# Designing an antibody Fv against a ParB/Sulfiredoxin domain protein

This site poses a mixed chemical problem: leucine, isoleucine and tyrosine side chains lie among glutamates, aspartate and lysines on a largely helical surface. A binder must cover the nonpolar patches while leaving nearby charges with partners or water. The target is a ParB/Sulfiredoxin domain-containing protein from Erysipelotrichaceae.

Target sequence: MINKKVHISKIHFTYVESEALIDSIAKRGVAIAVQVNMHDDYYECVDGNKRLTACKILSLQDKKFEMVPVMIMNDYSKAGSAFWGNTQNKH

Starting Fv: VH: QVQLVESGPEMRKPGESLKISCKTSGYDFDDYWIAWVRQLPGKGLQWMGIIFPDNGDTRYHPSVQGHVTMSTDSSLTTAYLQWSSLKASDTGIYYCARADELTNGYYVMDSWGQGTLVTVSS VL: DIQLTQSPDSLAVSLGERATINCKSSQSLLYSDGIDKRLAWYQHKSGQPPKLLFFWGRLRASGVSDRFSGSGSGTDFTLTIDNLQAEDVALYYCQHSYDDPSNFGQGTKLEIK

In silico complex, binder last:
């Protein structure tokens, strides 16, 4: 289990909005690391879509939110990876 | 740090072609949209459209659809705006910007180029 | 297409006073959960590129003075500049990103009286 910070543009996740979490993270930061699987050139969100969405929104207010604390779950799956782009290709 | 550096001023006659560029640095080019915004003489800012470099997904304002073409070259981290046949009414300042998608379909232009002056006259 | 109408088209305000700029959309900008998230404000000073001031309906962009505030809901939005300074002379634009095309308002010119 590795706790590190990763630039949010390298994390693929589904947008899930939460105004309460935006406000909480703005005040206190990300208390619980986002769970990710590491791939060759990106990270896939396992748990933390709401936290990632909040960080993405807040990053234009404060650049520190571009760097997200993650926990690498090492659930790397070569054959079954579904790609959702980072914040820029959802629809 | 994020930078967008646009090509220099251009002078053309109606009917001529033109391709202007927007060189980016300081971020992963393929991960963000590029917007083009223009300001015509005596007018406000006009959103012209956006393009996603990774897959070429492109959306134009109806008023410029068919008149301009947006493209990118990821190996050069550069976005382009081009006309095959300029009109005098194309005279204006053309800005590129990094468009950050904050959530589904919500784009905010968080970093801007300096603008390219395009002058089209006989 | 969603149209944004700003008012006034221009205003002159004395140094240290409050400037108020309004933006009205032709239809509601409420998105998911009824929160007005899809409106931004930009400042455009002569000879410089535009600069993001506010986004997400209510969030101040990095490096923007706390003299600026943004508010509004549904179709009516307001940018307020308190304690007006000379460096605030600019054009101000609202912009939506509810759908395509993501139109700007026509702009409001702010001058020192």
């Amino acid at each position: 289990m590795i706790n590190k910070k990763v630039h949010i543009s390298k994390i693929h996740f589904t947008y899930v909005e939460s105004e309460a979490l935006i406000d909480s993270i703005a005040k206190r930061g990300v208390a619980i690391a986002v769970q990710v699987n590491m791939h060759d050139d990106y990270y896939e969100c396992v748990d933390g879509n709401k936290r990632l969405t909040a960080c993405k929104i807040l990053s234009l207010q404060d650049k520190k939110f571009e760097m997200v604390p993650v926990m690498i779950m090492n659930d790397y799956s070569k054959a079954g990876s579904a790609f959702w782009g980072n914040t820029q290709n959802k629809h | 740090q994020v930078q967008l550096v646009e090509s220099g001023p251009e002078m053309r006659k109606p009917g001529e072609s033109l391709k202007i560029s927007c060189k980016t640095s300081g971020y992963d080019f393929d991960d963000y949209w590029i917007a083009w915004v223009r300001q015509l003489p005596g007018k406000g800012l006009q959103w012209m459209g956006i393009i996603f470099p990774d897959n070429g997904d492109t959306r134009y304002h109806p008023s410029v659809q068919g008149h301009v073409t947006m493209s990118t070259d990821s190996s050069l981290t550069t976005a382009y705006l081009q006309w095959s046949s300029l009109k005098a009414s194309d005279t204006g300042i053309y800005y590129c910007a990094r468009a950050d998608e904050l959530t589904n379909g919500y784009y905010v232009m968080d970093s801007w180029g300096q603008g390219t002056l395009v002058t089209v006259s006989s | 297409d969603i149209q944004l109408t700003q008012s006034p088209d221009s205003l002159a305000v004395s140094l240290g006073e409050r400037a108020t700029i309004n933006c009205k959309s032709s239809q509601s900008l409420l998105y998911s959960d009824g929160i007005d998230k899809r409106l931004a404000w930009y400042q455009h000073k002569s000879g410089q590129p535009p600069k993001l001031l506010f986004f997400w309906g209510r969030l101040r962009a990095s490096g923007v003075s706390d003299r600026f505030s943004g508010s509004g809901s549904g179709t009516d939005f307001t940018l307020t500049i308190d304690n007006l300074q000379a460096e605030d002379v600019a054009l101000y634009y609202c912009q939506h990103s509810y759908d395509d095309p993501s139109n700007f308002g026509q702009g409001t010119k702010l001058e020192i009286k």

All structures and binding effects here come from computer prediction, not experiment. H: and L: mark the binder's heavy and light chains, each numbered sequentially; unprefixed residues belong to the target. Each mutant is made from, and compared with, the best design so far.

## H:Asn55Asp + L:Gly34Asn

Problem: What do these CDR-H2 and CDR-L1 mutations do?

Solution: Predicted affinity is essentially unchanged, and the starting design stays. Neither original residue contacts the target steadily. H:Asp55 now packs against His91 and L:Asn34 finds no partner, while L:Lys37 loses its salt bridge to Glu17. Gain and loss may cancel.

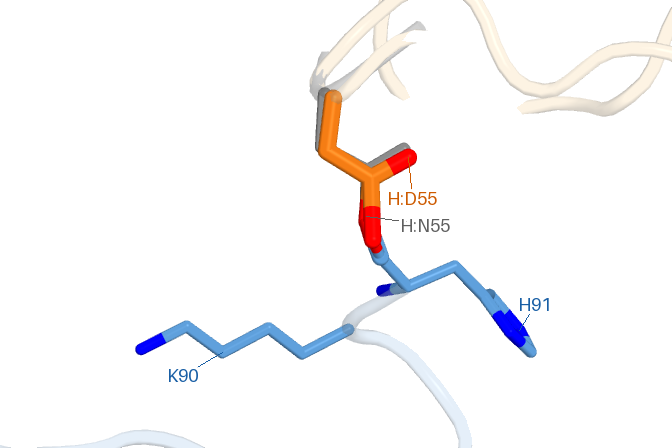
H:Asn55Asp near Lys90 and His91, with the old side chain gray, the new one orange and target residues blue. The close-ups each come from a single predicted structure, whose polar contacts are dashed; only those that persist from model to model count as bonds in the text.

## H:Asp100Asn + L:Tyr98Asp

Problem: How does the design fare with an acid removed from CDR-H3 and another added to CDR-L3?

Solution: The mutant is a better predicted binder and is carried forward. The salt bridge from H:100 to Lys56 becomes a hydrogen bond, while L:98 makes no steady contact before or after. H:Asp31 gains a hydrogen bond to Ser9, and H:Glu101 a backbone one to Lys56. L:Lys37 switches from Glu17 to Glu19, and L:Ile35 leaves Glu19. A neutral partner seems sufficient for Lys56, though neither mutation can be credited alone.

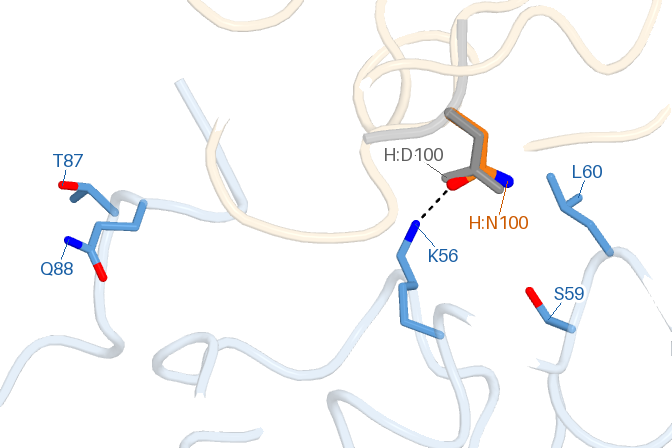
H:Asp100Asn with Lys56, Ser59 and Leu60.

## L:Phe55Val + L:Ser62Leu

Problem: What follows from aliphatic residues at framework position L:55 and in CDR-L2?

Solution: Predicted affinity decreases sharply, and no reliable complex emerges. L:Phe55 covers Ile57, Leu60 and Gln61, which valine may be too short to do. L:Ser62 bonds to Leu60 backbone to backbone, so any harm from leucine would be indirect.

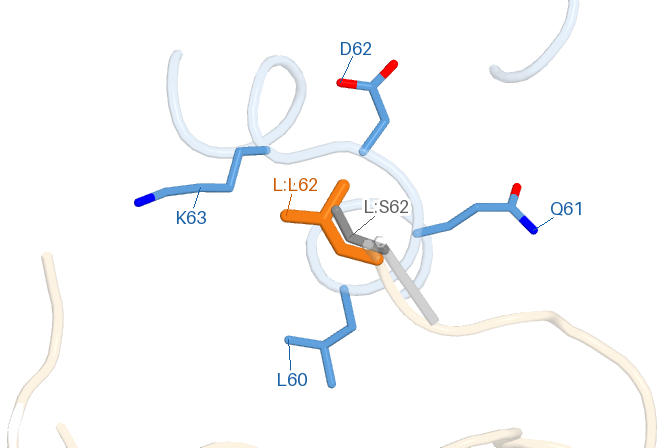
L:Ser62Leu overlaid on the earlier pose, near Leu60, Gln61 and Lys63.

## H:Asn104Glu + L:Phe55Met

Problem: How does methionine at L:55 fare alongside a CDR-H3 glutamate?

Solution: The calculation strongly disfavors the pair and cannot place the binder confidently. Methionine is hydrophobic but lacks the flat ring that lies on Ile57 and Leu60. H:Asn104 packs against Tyr15, where a new charge near Glu17 could also be costly.

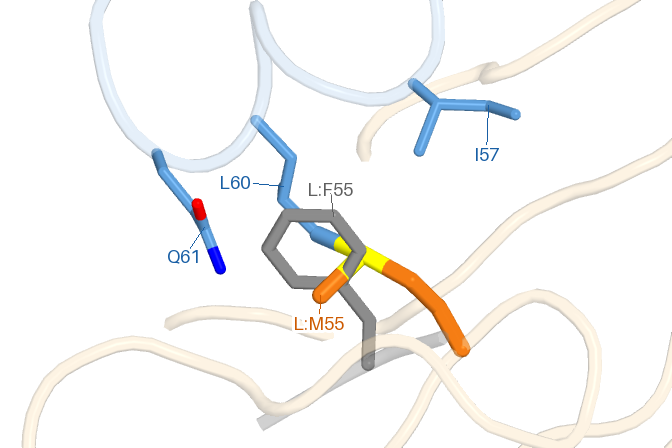
L:Phe55Met with Ile57, Leu60 and Gln61.

## H:Ala99Ser + H:Asn104Tyr + H:Met109Glu + L:Gly34Asn

Problem: What results from three CDR-H3 mutations plus asparagine in CDR-L1?

Solution: Predicted affinity increases, making this the best design so far. H:Tyr104 keeps the packing against Tyr15, plausibly offering it more surface. L:Asn34, without a partner in the first mutant, now hydrogen-bonds to Glu17. L:Trp56 adds packing against Glu19, while L:Lys37 loses its salt bridge there. Neither H:99 nor H:109 has a steady contact before or after, and individual contributions cannot be separated.

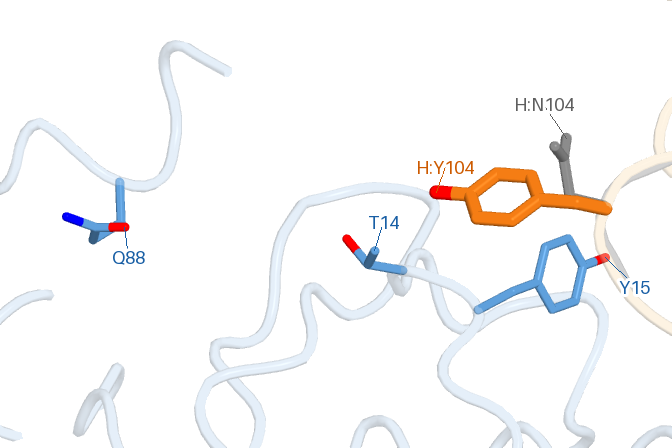
H:Asn104Tyr with Thr14, Tyr15 and Gln88.

## H:Val108Trp + L:Leu59Asn

Problem: What happens with tryptophan in CDR-H3 and asparagine in CDR-L2?

Solution: This is a much poorer predicted binder, with no dependable binding mode. H:Val108 rests against Leu60, where tryptophan may not fit. L:Leu59 only grazes Ile57, Leu58 and Gln61, but might support its own loop.

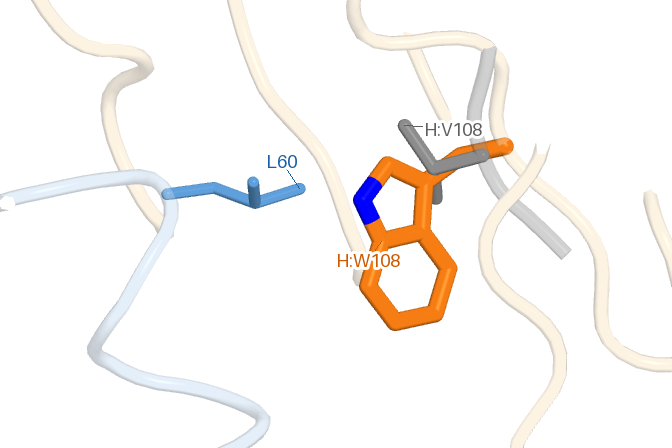
H:Val108Trp overlaid on the earlier pose, beside Leu60.

## H:Asp28Trp + H:Leu102Asp

Problem: What if CDR-H1 loses an acid and CDR-H3 gains one?

Solution: Predicted affinity decreases steeply, leaving the complex uncertain. Tryptophan cannot reproduce the salt bridge from H:Asp28 to Lys10. H:Leu102 packs against Lys56, Ile57 and Leu60, so aspartate would probably bury a charge against nonpolar surface.

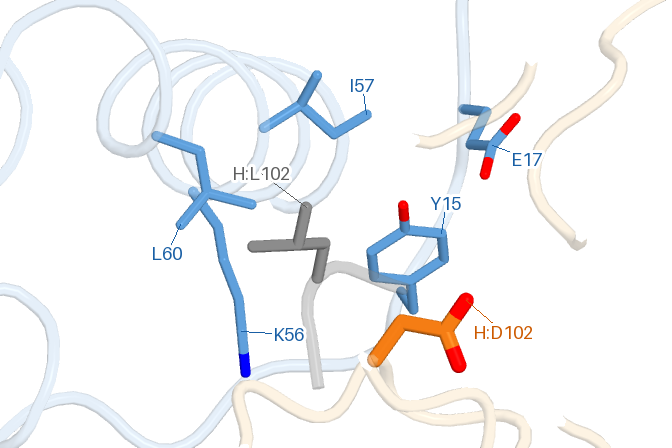
H:Leu102Asp with Lys56, Ile57 and Leu60.

## L:Arg58Leu + L:Leu59Met

Problem: How do these neighboring CDR-L2 mutations affect the design?

Solution: They are heavily disfavored by the calculation, which finds no convincing pose. L:Arg58 forms salt bridges with Glu19 and Asp23 that leucine cannot make. That loss seems a likelier cause than the conservative swap at the peripheral L:59.

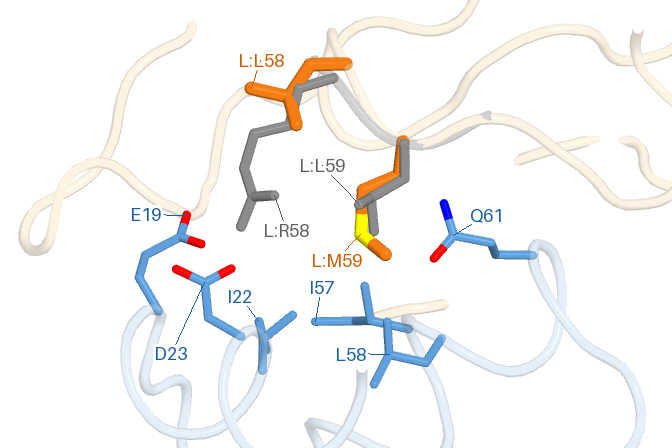
L:Arg58Leu and L:Leu59Met overlaid on the earlier pose, near Glu19, Asp23 and Leu58.

## H:Asp28Gly + H:Leu102Phe + H:Tyr104Ile + L:Arg38Tyr

Problem: What is the effect of these mutations across CDR-H1, CDR-H3 and CDR-L1?

Solution: The result is a far poorer predicted binder, without a trustworthy placement. The mutations remove the charges that pair H:Asp28 with Lys10 and L:Arg38 with Glu17. They also reshape the side chains facing Tyr15 and the Ile57/Leu60 patch. Any of these could be responsible.

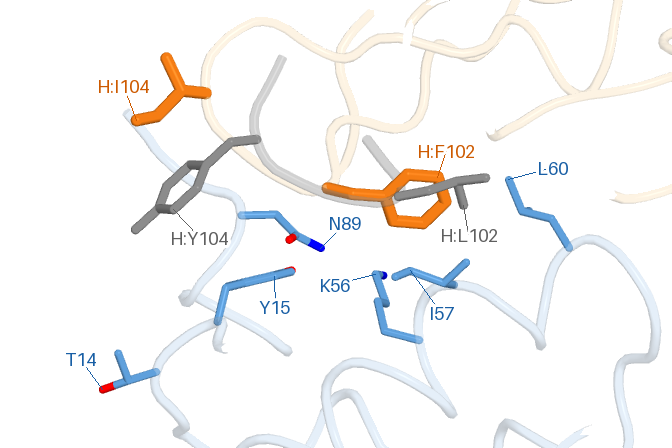
H:Leu102Phe and H:Tyr104Ile with Tyr15, Ile57 and Leu60.

## H:Asn100Asp + H:Tyr107Pro + L:Ile35Gln + L:Pro101Thr

Problem: What happens when H:100 reverts alongside further CDR-H3, CDR-L1 and CDR-L3 mutations?

Solution: Predicted affinity decreases greatly, and no pose is credible. Of these residues only H:Asn100 has a steady contact, with Lys56, and aspartate paired with that lysine in the starting design. Contacts therefore explain little; adding and removing prolines may distort the loops.

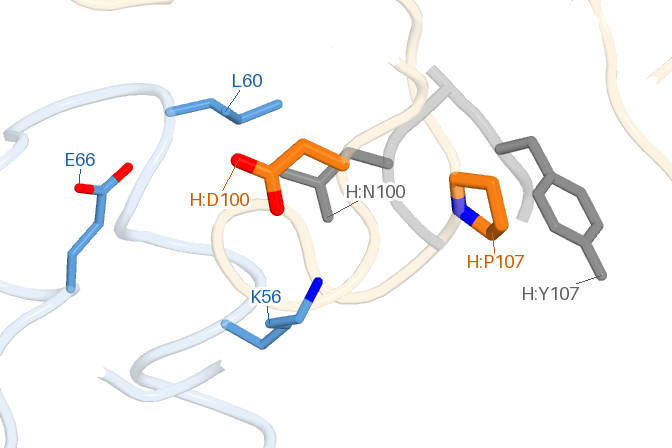
H:Asn100Asp and H:Tyr107Pro overlaid on the earlier pose, near Lys56, Leu60 and Glu66.

## H:Leu102Tyr + L:Phe55Tyr + L:Trp56Met + L:Ser62Arg

Problem: How does the design respond to mutations in CDR-H3 and in and beside CDR-L2?

Solution: The calculation strongly disfavors this mutant and leaves its docking unresolved. L:Trp56 packs against Glu17, Glu19, Ile22 and Ile57 and hydrogen-bonds to Glu19, a combination methionine is unlikely to match. The tyrosines bring hydroxyls toward Ile57 and Leu60, and arginine adds bulk beside the backbone bond to Leu60.

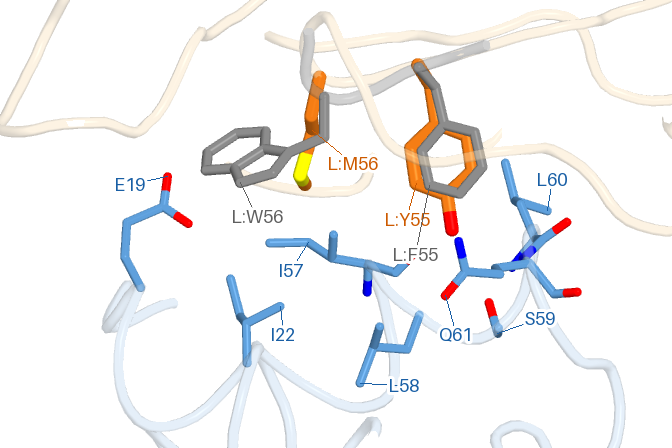
L:Trp56Met and L:Phe55Tyr overlaid on the earlier pose, with Glu19, Ile22, Ile57 and Leu60.

## H:Tyr32Gln + H:Val108Asn

Problem: What do amides in CDR-H1 and CDR-H3 do?

Solution: They give a much poorer predicted binder, whose position is uncertain. H:Tyr32 packs against Ser9 and H:Val108 against Leu60. Glutamine lacks the ring's surface, and asparagine is probably too polar a neighbor for leucine.

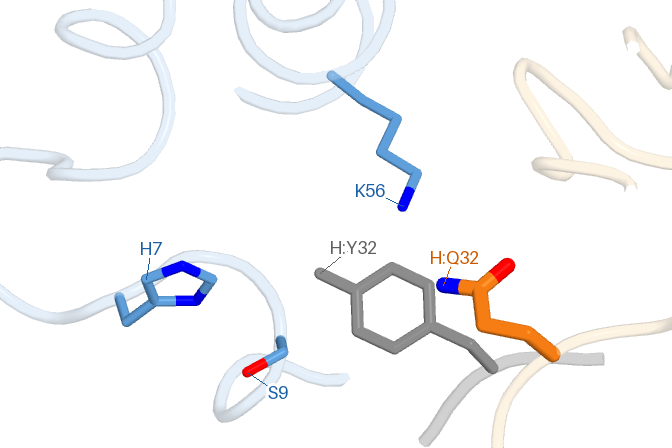
H:Tyr32Gln with His7, Ser9 and Lys56.

## H:Arg98Tyr + H:Leu102Val + H:Thr103Ser + L:Trp56Tyr

Problem: What comes of these CDR-H3 and CDR-L2 mutations, most of them conservative?

Solution: Predicted affinity decreases sharply, although the binder still docks. H:Val102 keeps Ile57 and Leu60 but loses Lys56, and H:Ser103 keeps Glu17 but loses Tyr15. L:Tyr56 gives up Glu19 and hydrogen-bonds to Glu17, while H:98 loses its faint contact with Glu66. H:Asp31 releases Ser9 and L:Asn34 releases Glu17. New packing of H:Asn100 on Leu60 and L:Arg58 on Glu19 apparently cannot compensate for the smaller side chains.

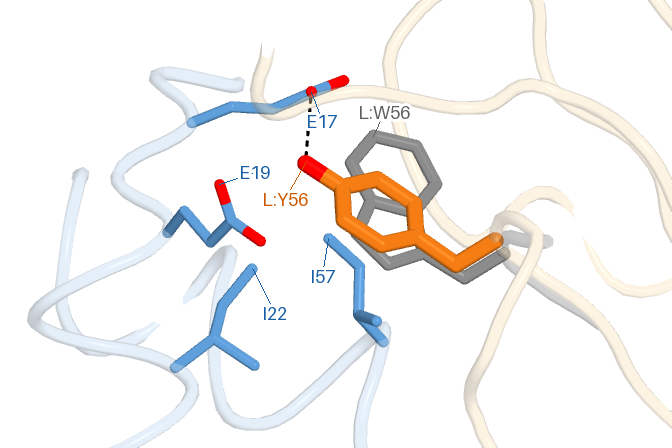
L:Trp56Tyr with Glu17, Glu19, Ile22 and Ile57.

## H:Tyr32Leu + H:Thr103Ile

Problem: How do aliphatic replacements in CDR-H1 and CDR-H3 compare?

Solution: The mutant is a poorer predicted binder. H:Ile103 packs against Tyr15 and Ile57 but lacks threonine's hydroxyl for bonding to Glu17. H:Leu32 and H:Asp31 both lose Ser9, and H:Asp28 loses its salt bridge to Lys10, suggesting that the tyrosine helps seat CDR-H1.

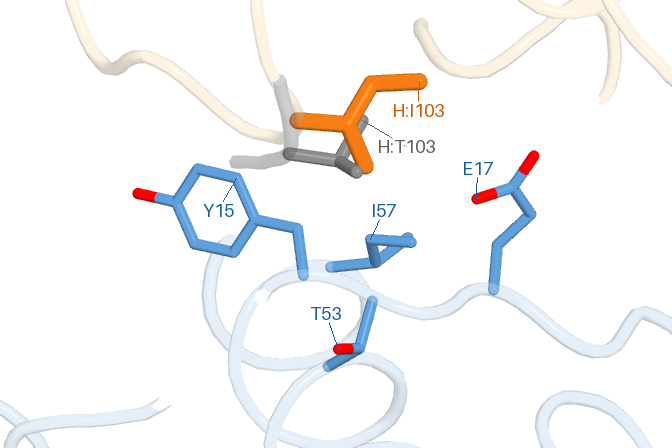
H:Thr103Ile with Tyr15, Glu17, Thr53 and Ile57.

## H:Asn100Ile + L:Leu59Ser

Problem: What follows from isoleucine in CDR-H3 and serine in CDR-L2?

Solution: The pair is strongly disfavored by the calculation, with no reliable complex. Isoleucine cannot replace asparagine's side-chain hydrogen bond to Lys56. L:Leu59 makes only glancing contact, yet every mutant replacing it fares badly, always alongside another mutation, so its role remains open.

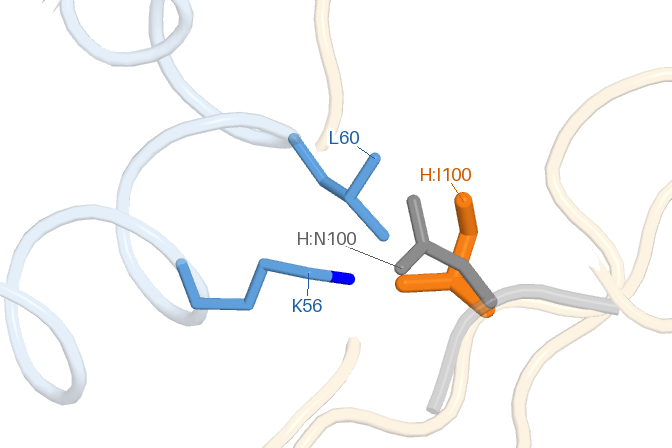
H:Asn100Ile overlaid on the earlier pose, with Lys56 and Leu60.

## The final design

The best design overall carries H:Asp100Asn + L:Tyr98Asp and H:Ala99Ser + H:Asn104Tyr + H:Met109Glu + L:Gly34Asn. It is a far better predicted binder than the start, with moderate confidence in the modelled interface.

Final Fv: VH: QVQLVESGPEMRKPGESLKISCKTSGYDFDDYWIAWVRQLPGKGLQWMGIIFPDNGDTRYHPSVQGHVTMSTDSSLTTAYLQWSSLKASDTGIYYCARSNELTYGYYVEDSWGQGTLVTVSS VL: DIQLTQSPDSLAVSLGERATINCKSSQSLLYSDNIDKRLAWYQHKSGQPPKLLFFWGRLRASGVSDRFSGSGSGTDFTLTIDNLQAEDVALYYCQHSDDDPSNFGQGTKLEIK

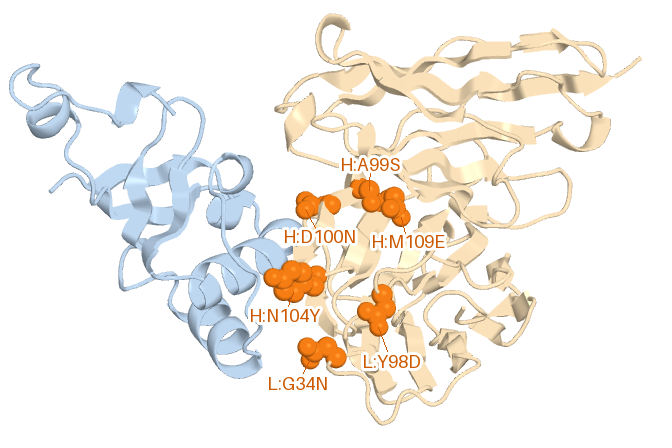
The final complex, with the target pale blue, the binder pale orange and side chains differing from the start as orange spheres.

## What this target wants from a binder

Since mutations always come in groups, these preferences are inferences. The predictions favor close-fitting hydrophobic cover for Ile57 and Leu60 from H:Leu102, H:Val108 and L:Phe55, with L:Trp56 reaching Ile22 and Glu19. Tyrosines suit H:104, against Tyr15, and H:32, against Ser9.

Around this core, they favor polar partners: L:Arg58 for Glu19 and Asp23; L:Arg38, H:Thr103 and L:Asn34 for Glu17; H:Asp28 and H:Asp31 for Lys10; and a hydrogen-bond acceptor such as H:Asn100 for Lys56. CDR-L2 adds backbone hydrogen bonds to Leu60 and Gln61.

The predictions disfavor mutants that resize the core side chains or make them polar, strip away salt-bridging arginines, or replace hydrogen-bonding groups with hydrocarbon.